Target, bacterial 3-methyladenine DNA glycosylase: MKSYQWMYQHVVERVGIERLESRYELVRSEQELSELTDSFILSNLSRRVFRAGIKHSVVDAKWPEFEKAFFDFAPHKVALMSDDQLEGLMQNEKIIRHWGKIKSTRLNAFMVTEYIEKHGSFAKYISQWPVADITGLWAELKKQGSHLGGNSGACFLRLIGKDTFILTDEVVAGLKAQGIVEKRPTSKKDLATAQRVFNQWHAESGEPLSHISRLLAYTVGWE

Starting design, a 64-residue minibinder: MKTPEEAAKEMAEFRKQPGVTDDDYVALIAKLLEEMDDDEWDEFFELFDRLFGLEGDDDDWEFN

Backbone model:
């Protein structure tokens, strides 16, 4: 297992600080996350669901029309959309007309309303989840949401600025190259191993897991 | 019956064809997913995103 400093020096020597740091996402503080609206949360949750399998720039260019179609992603309004209203969206040429993802949006709105009822805010609930156990939040999102399995939960969290690593092919290759894992982590035990290693690099560096994830990817990618 | 991996490869090839619109692409996705359950759906999209570097919240195009 290489130290954070070793990885940073190795990558900076190869690609430079400017290129590495241009890839870093903004990470929000717990307070900044807790102040996000639940409409913003549902919008980005839905945007991640639509991005799956579709070029992200295409989804993003259409997102203002999605906001109109889904009542600015107000969770209570979206959760109460009738079947006829959802079916009507399949006639809206300005959005991506994928029936499964459209139905998923209402289901996820209902999930968000349940968190609001129980915890006051879904944004607050997310903000308080320990980053040292972020893989637990991935599992929570997969269990409670619609189509938030695989890397979708982690990608959503990164969209809203919740610190997380993401098990992309490059990150997994980095973990393999250091002998940390033998294959892509999918089991609870293997995910806990990956989490522990990222927590160690965070403790060494003070850096967000998101930045460490990007750094690790650069250690193997582009020989 | 197509596996999620076979379906992801078919979409990848279809995507490369000239003149394919976003609507054509979405229609083929919807067709391929008709026979998939929720777990197969998630596997399909995860595999497709990996094949095309769409796993992150930004495109990871700068790795190449």
């Amino acid at each position: 297992m290489k130290s954070y400093q070793w990885m940073y020096q190795h990558v900076v020597e190869r690609v430079g600080i400017e290129r590495l740091e241009s890839r870093y996402e903004l990470v929000r503080s717990e307070q900044e996350l807790s102040e996000l609206t639940d409409s913003f949360i549902l919008s980005n949750l839905s945007r991640r669901v639509f991005r799956a399998g579709i070029k992200h720039s295409v989804v993003d260019a259409k997102w203002p029309e999605f906001e109109k179609a889904f009542f600015d992603f107000a969770p209570h309004k979206v959760a109460l959309m009738s079947d006829d209203q959802l079916e009507g969206l399949m006639q809206n040429e300005k959005i991506i007309r994928h029936w499964g993802k459209i139905k998923s949006t209402r289901l996820n709105a209902f999930m968000v309303t349940e968190y609001i009822e129980k915890h006051g805010s879904f944004a607050k609930y997310i903000s308080q989840w320990p980053v040292a156990d972020i893989t637990g939040l991935w599992a929570e999102l997969k269990k409670q949401g619609s189509h938030l399995g695989g890397n979708s939960g982690a990608c959503f969290l990164r969209l809203i600025g919740k610190d997380t690593f993401i098990l992309t092919d490059e990150v997994v290759a980095g973990l393999k190259a250091q002998g940390i894992v033998e294959k892509r982590p999918t089991s609870k035990k293997d995910l806990a191993t990956a989490q522990r290693v990222f927590n160690q690099w965070h403790a060494e560096s003070g850096e967000p897991l998101s930045h460490i994830s990007r750094l690790l990817a650069y250690t193997v990618g582009w020989e | 019956m197509k596996t999620p991996e076979e379906a992801a490869k078919e979409m990848a090839e279809f995507r490369k064809q000239p003149g394919v619109t976003d609507d054509d692409y979405v229609a083929l996705i919807a067709k391929l997913l008709e026979e998939m359950d929720d777990d197969e759906w998630d596997e399909f999209f995860e595999l497709f995103d990996r094949l095309f570097g769409l796993e992150g919240d930004d495109d990871d195009w700068e790795f190449n």

The site on the target included a stretch around Gly53, a helical patch around His98, the segment from Lys142 to Ser152, and the acidic pair Asp169 and Glu170. The binder faced it with helices 2 and 3 and a C-terminal loop. All structures and binding outcomes here were computed rather than measured.

Trial 1 put leucine in place of binder Trp41 and tyrosine in place of Asp49, both in helix 3, and predicted affinity fell sharply. Trp41 had rested against target His98, Gly100, Lys101 and His147, while Asp49 had paired with target Arg48 and hydrogen-bonded to the Gly53 backbone. The variant could not be placed reliably on the target, and either substitution could have been responsible.

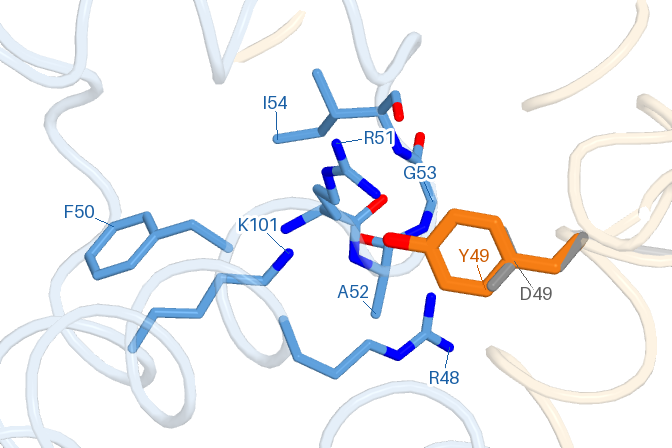
Tyrosine (orange) in place of binder Asp49 (gray), overlaid on the earlier pose, with target residues including Arg48 and Gly53 in blue. Dashes in these pictures mark polar contacts in a single prediction; a bond that most other predictions lack is treated as absent in the text.

Trial 2, serine in place of Leu33 in binder helix 2, was computed to be strongly favorable. Leucine had only grazed target His98, whereas the serine hydroxyl hydrogen-bonded to it, suggesting that this histidine suited a small polar partner. Binder Asp38 lost its packing against target His147. This variant replaced the start as the running best.

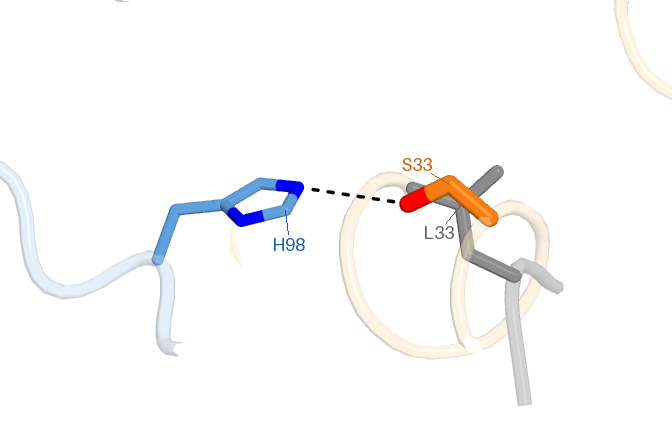
Serine in place of binder Leu33, beside target His98.

In trial 3, leucine went in place of both Asp22 in binder helix 2 and Phe52 in helix 3, and predicted affinity rose. Asp22 had scarcely reached target Val58, but Leu22 lay against both Val58 and Lys62, plausibly matching their aliphatic surfaces. Leu52 met target Gly53, where phenylalanine had held no steady contact. Neighboring contacts also shifted. Both leucines were carried forward, their separate contributions unknown.

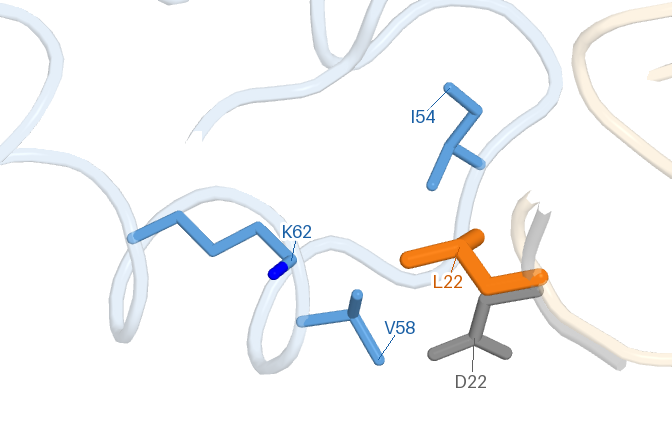
Leucine in place of binder Asp22, with target Ile54, Val58 and Lys62.

Trial 4 placed lysine at both Glu55 and Glu62 in the binder loop and was predicted to be harmful. Glu55 had formed a salt bridge with target Arg184 and a hydrogen bond to the Asp169 backbone. Lys55 found no steady partner, and Lys62 merely brushed target Glu170 and Trp222. Binder Asp49 also lost its bridge to target Arg48. Nearby acidic residues were apparently not enough to reward positive charge.

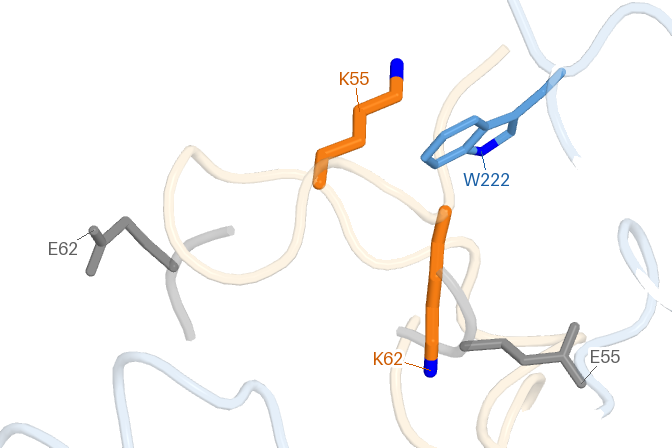
Lysines in place of binder Glu55 and Glu62, with target Trp222 and the old binder overlaid on the new pose.

Trial 5, leucine in place of binder Tyr25 in helix 2 and tyrosine in place of Trp41, was computed to be unfavorable. Leu25 lacked the hydrogen bond to the target Gly53 backbone, and Tyr41 retained only target His147 among the tryptophan's partners. The bond from binder Ser33 to target His98 also disappeared. Any of these losses could have mattered.

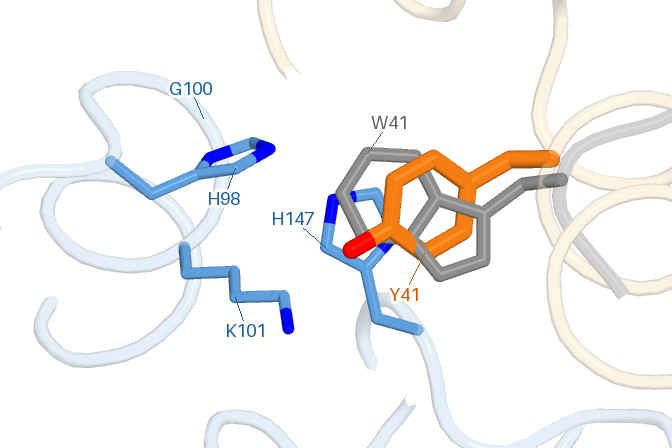
Tyrosine in place of binder Trp41, with target His98, Gly100, Lys101 and His147.

With tyrosines in place of binder Asp39 in helix 3 and Asp57 in the loop, predicted affinity fell in trial 6. The aspartates had formed salt bridges with target Lys142 and Arg214, respectively. Tyr39 hardly reached that lysine, and Tyr57 settled against target Arg158, seemingly a poor exchange for charge pairing.

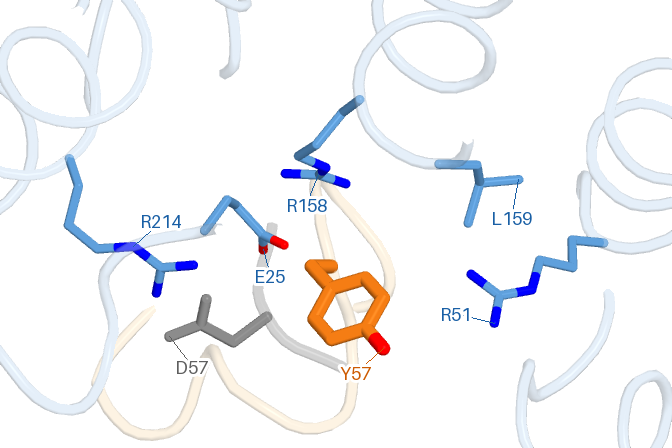
Tyrosine in place of binder Asp57, with target Arg158 and Arg214 and the old binder overlaid on the new pose.

Trial 7, alanine in place of binder Ser33, was predicted to be harmful. Removing the hydroxyl removed the hydrogen bond to target His98, so small size alone did not appear sufficient. Binder Ile29 also left that histidine, and binder Glu46 traded target Gly150 and Asn151 for Arg184.

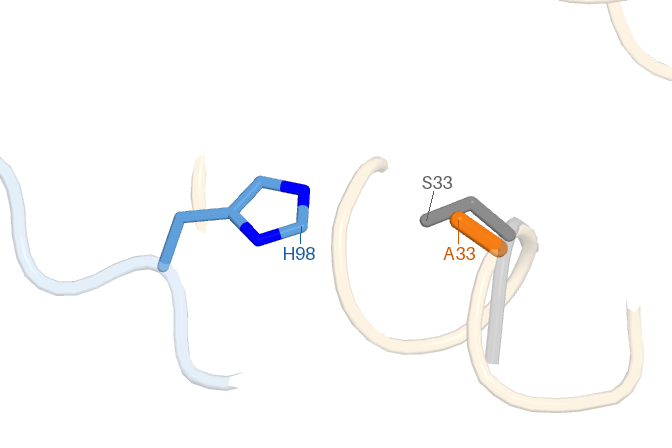
Alanine in place of binder Ser33, beside target His98.

Trial 8 put threonine in place of binder Trp41 and aspartate in place of loop residue Trp61, lowering predicted affinity. Trp61 had lacked a steady partner, and Asp61 only skimmed target Lys55. Thr41 barely reached target His147, so loss of the broad indole surface at position 41 was the likelier cause.

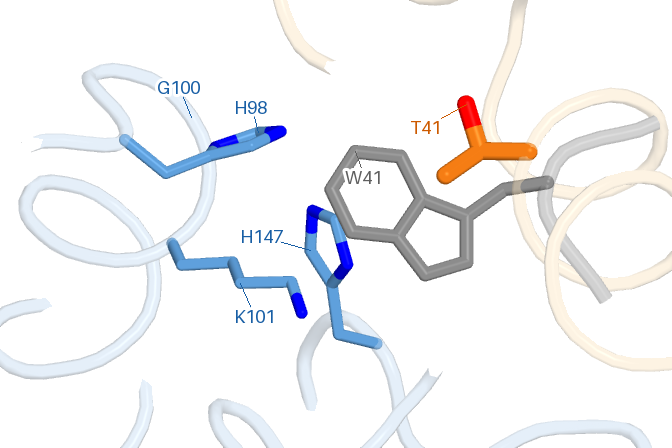
Threonine in place of binder Trp41, with target His98, Gly100, Lys101 and His147.

Trial 9, lysine in place of Arg50 in binder helix 3 and alanine in place of loop residue Asp60, was computed to be unfavorable. Lysine preserved the salt bridge to target Asp169, and position 60 had no steady contact before or after. Binder Glu55 lost its bridge to target Arg184, but the contacts did not clearly explain the result.

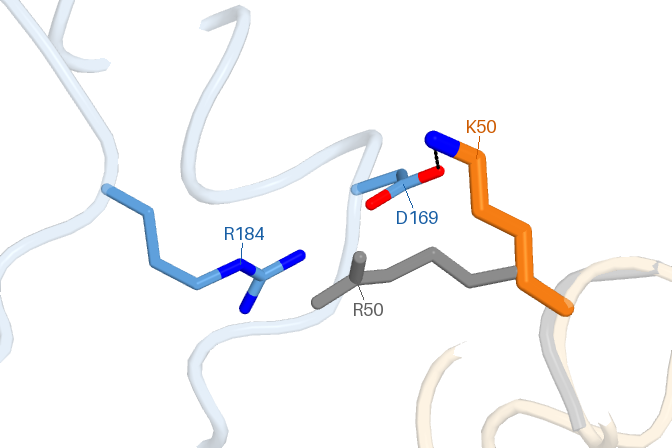
Lysine in place of binder Arg50, with target Asp169 and Arg184.

In trial 10, arginine in place of binder Glu46 and leucine in place of Arg50, both in helix 3, left predicted affinity about level. Arg46 gave up contacts with target Gly150 and Asn151 but took over the salt bridge to Asp169, which Leu50 still touched. Relocating the charge may have offset the losses. The running best stayed unchanged.

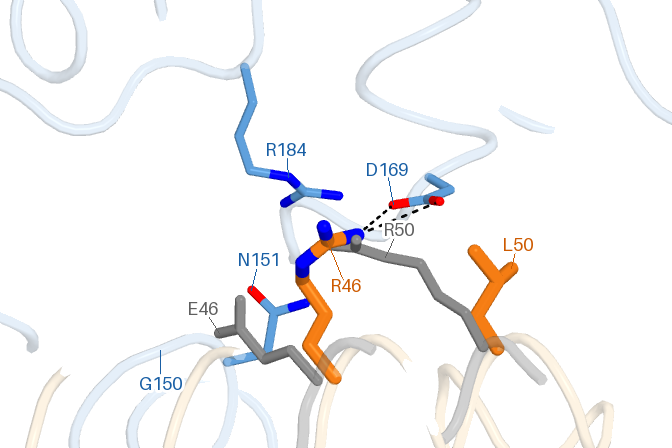
Arginine in place of binder Glu46 and leucine in place of Arg50, with target Gly150, Asn151, Asp169 and Arg184.

Trial 11 put aspartate in place of Glu46 and leucine in place of Phe48 in binder helix 3, and predicted affinity rose markedly. Asp46 kept the contact with target Gly150 and the hydrogen bond to the Asn151 backbone while adding packing against Asn151, perhaps because the shorter acid fitted more snugly. Leu48 met target Gly53, as phenylalanine had. Binder Asp42 gained a salt bridge to target Lys142, while binder Glu55 lost its bridge to target Arg184. Neither substitution was tested alone, and both entered the running best.

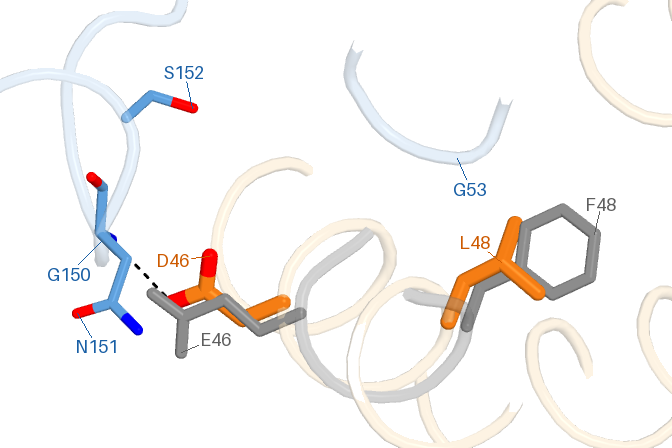
Aspartate in place of binder Glu46 and leucine in place of Phe48, with target Gly53, Gly150, Asn151 and Ser152.

Trial 12, glycine in place of binder Arg50 and phenylalanine in place of Asp57, was computed to be neutral. Glycine surrendered the salt bridge to target Asp169. Asp57 had by then sat near the like-charged target Glu25, whereas Phe57 nestled against target Glu170, Ala217, Tyr218, Gly221 and Trp222. Gain and loss may have cancelled, and neither substitution was kept.

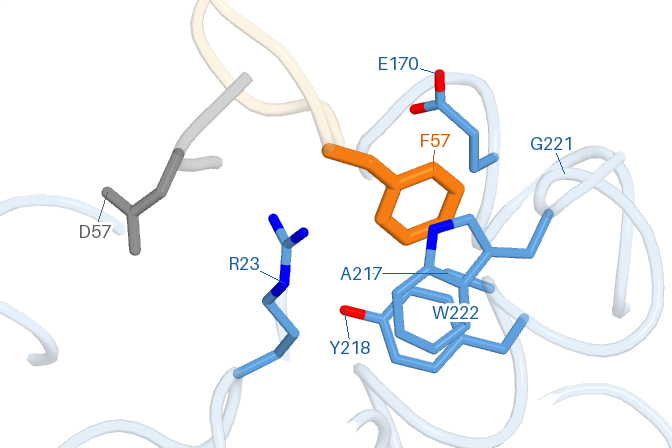
Phenylalanine in place of binder Asp57, with target Glu170, Tyr218 and Trp222 and the old binder overlaid on the new pose.

Trial 13 tested lysine in place of binder Arg50 alone, which was predicted to be harmless but no improvement. Lysine held the bridge to target Asp169 while losing both packing and like-charge proximity to target Arg184. Either base seemed adequate in this background, and arginine stayed.

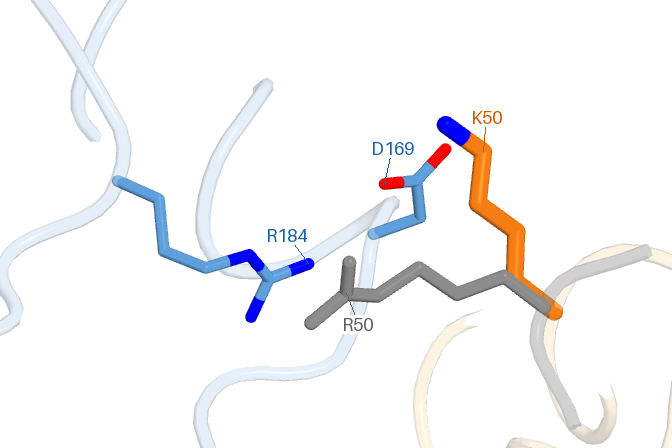
Lysine in place of binder Arg50, beside target Asp169 and Arg184.

Trial 14, with glutamate in place of Asp38 in binder helix 3 and methionine in place of terminal Asn64, left predicted affinity essentially unchanged. The longer acid hydrogen-bonded to target His147, but binder Trp41 lost its own bond to that residue, possibly an even trade. Position 64 remained without a steady partner, and the pair was not retained.

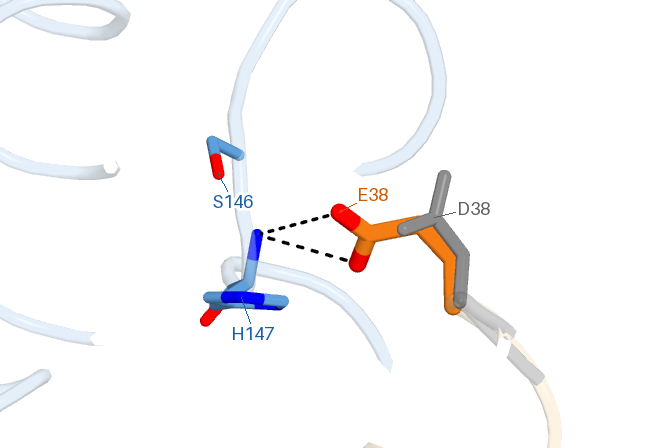
Glutamate in place of binder Asp38, with target Ser146 and His147.

Trial 15, alanine in place of Asp39 and glycine in place of Asp42 in binder helix 3, was computed to be unfavorable. Both positions lost their pairing with target Lys142, and position 42 also lost its hydrogen bond to the target Gly150 backbone. These losses probably contributed, and glycine may also have loosened the helix.

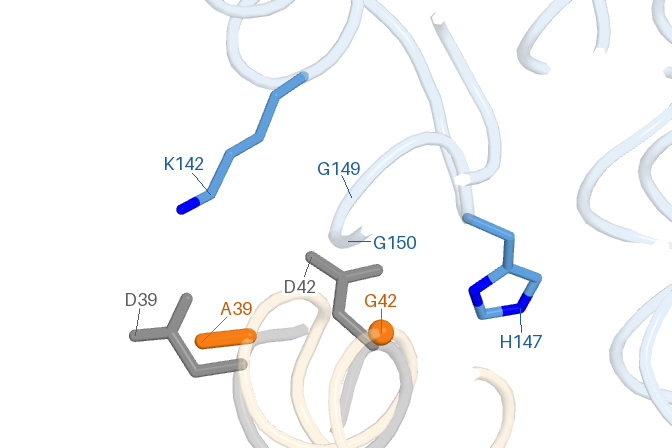
Glycine in place of binder Asp42 and alanine in place of Asp39, with target Lys142, His147, Gly149 and Gly150.

The best design overall was that of trial 11, carrying Leu22, Ser33, Asp46, Leu48 and Leu52, with predicted affinity far above the start: MKTPEEAAKEMAEFRKQPGVTLDDYVALIAKLSEEMDDDEWDEFFDLLDRLLGLEGDDDDWEFN

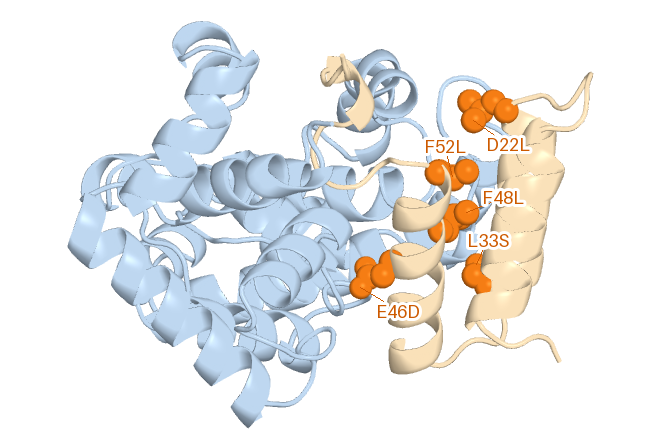
The final complex, with the target pale blue, the binder pale orange and side chains that differ from the start as orange spheres.

The predictions favored a binder with a small hydrogen-bonding side chain at position 33 for target His98, and tryptophan at 41 spanning target His98 to His147. On evidence from paired substitutions, they also favored aspartates at binder positions 39 and 42 for target Lys142, at 46 for the target Asn151 backbone and at 49 for target Arg48, along with leucines at 22 for target Val58 and at 48 and 52 for target Gly53. Binder Tyr25 and Glu55 supplied further bonds to the target backbone, and position 50 in the best design accepted arginine or lysine opposite target Asp169. The predictions argued against removing the hydroxyl at 33, shrinking Trp41, stripping the acids facing target Lys142, or reversing the loop charges at 55 and 62 together.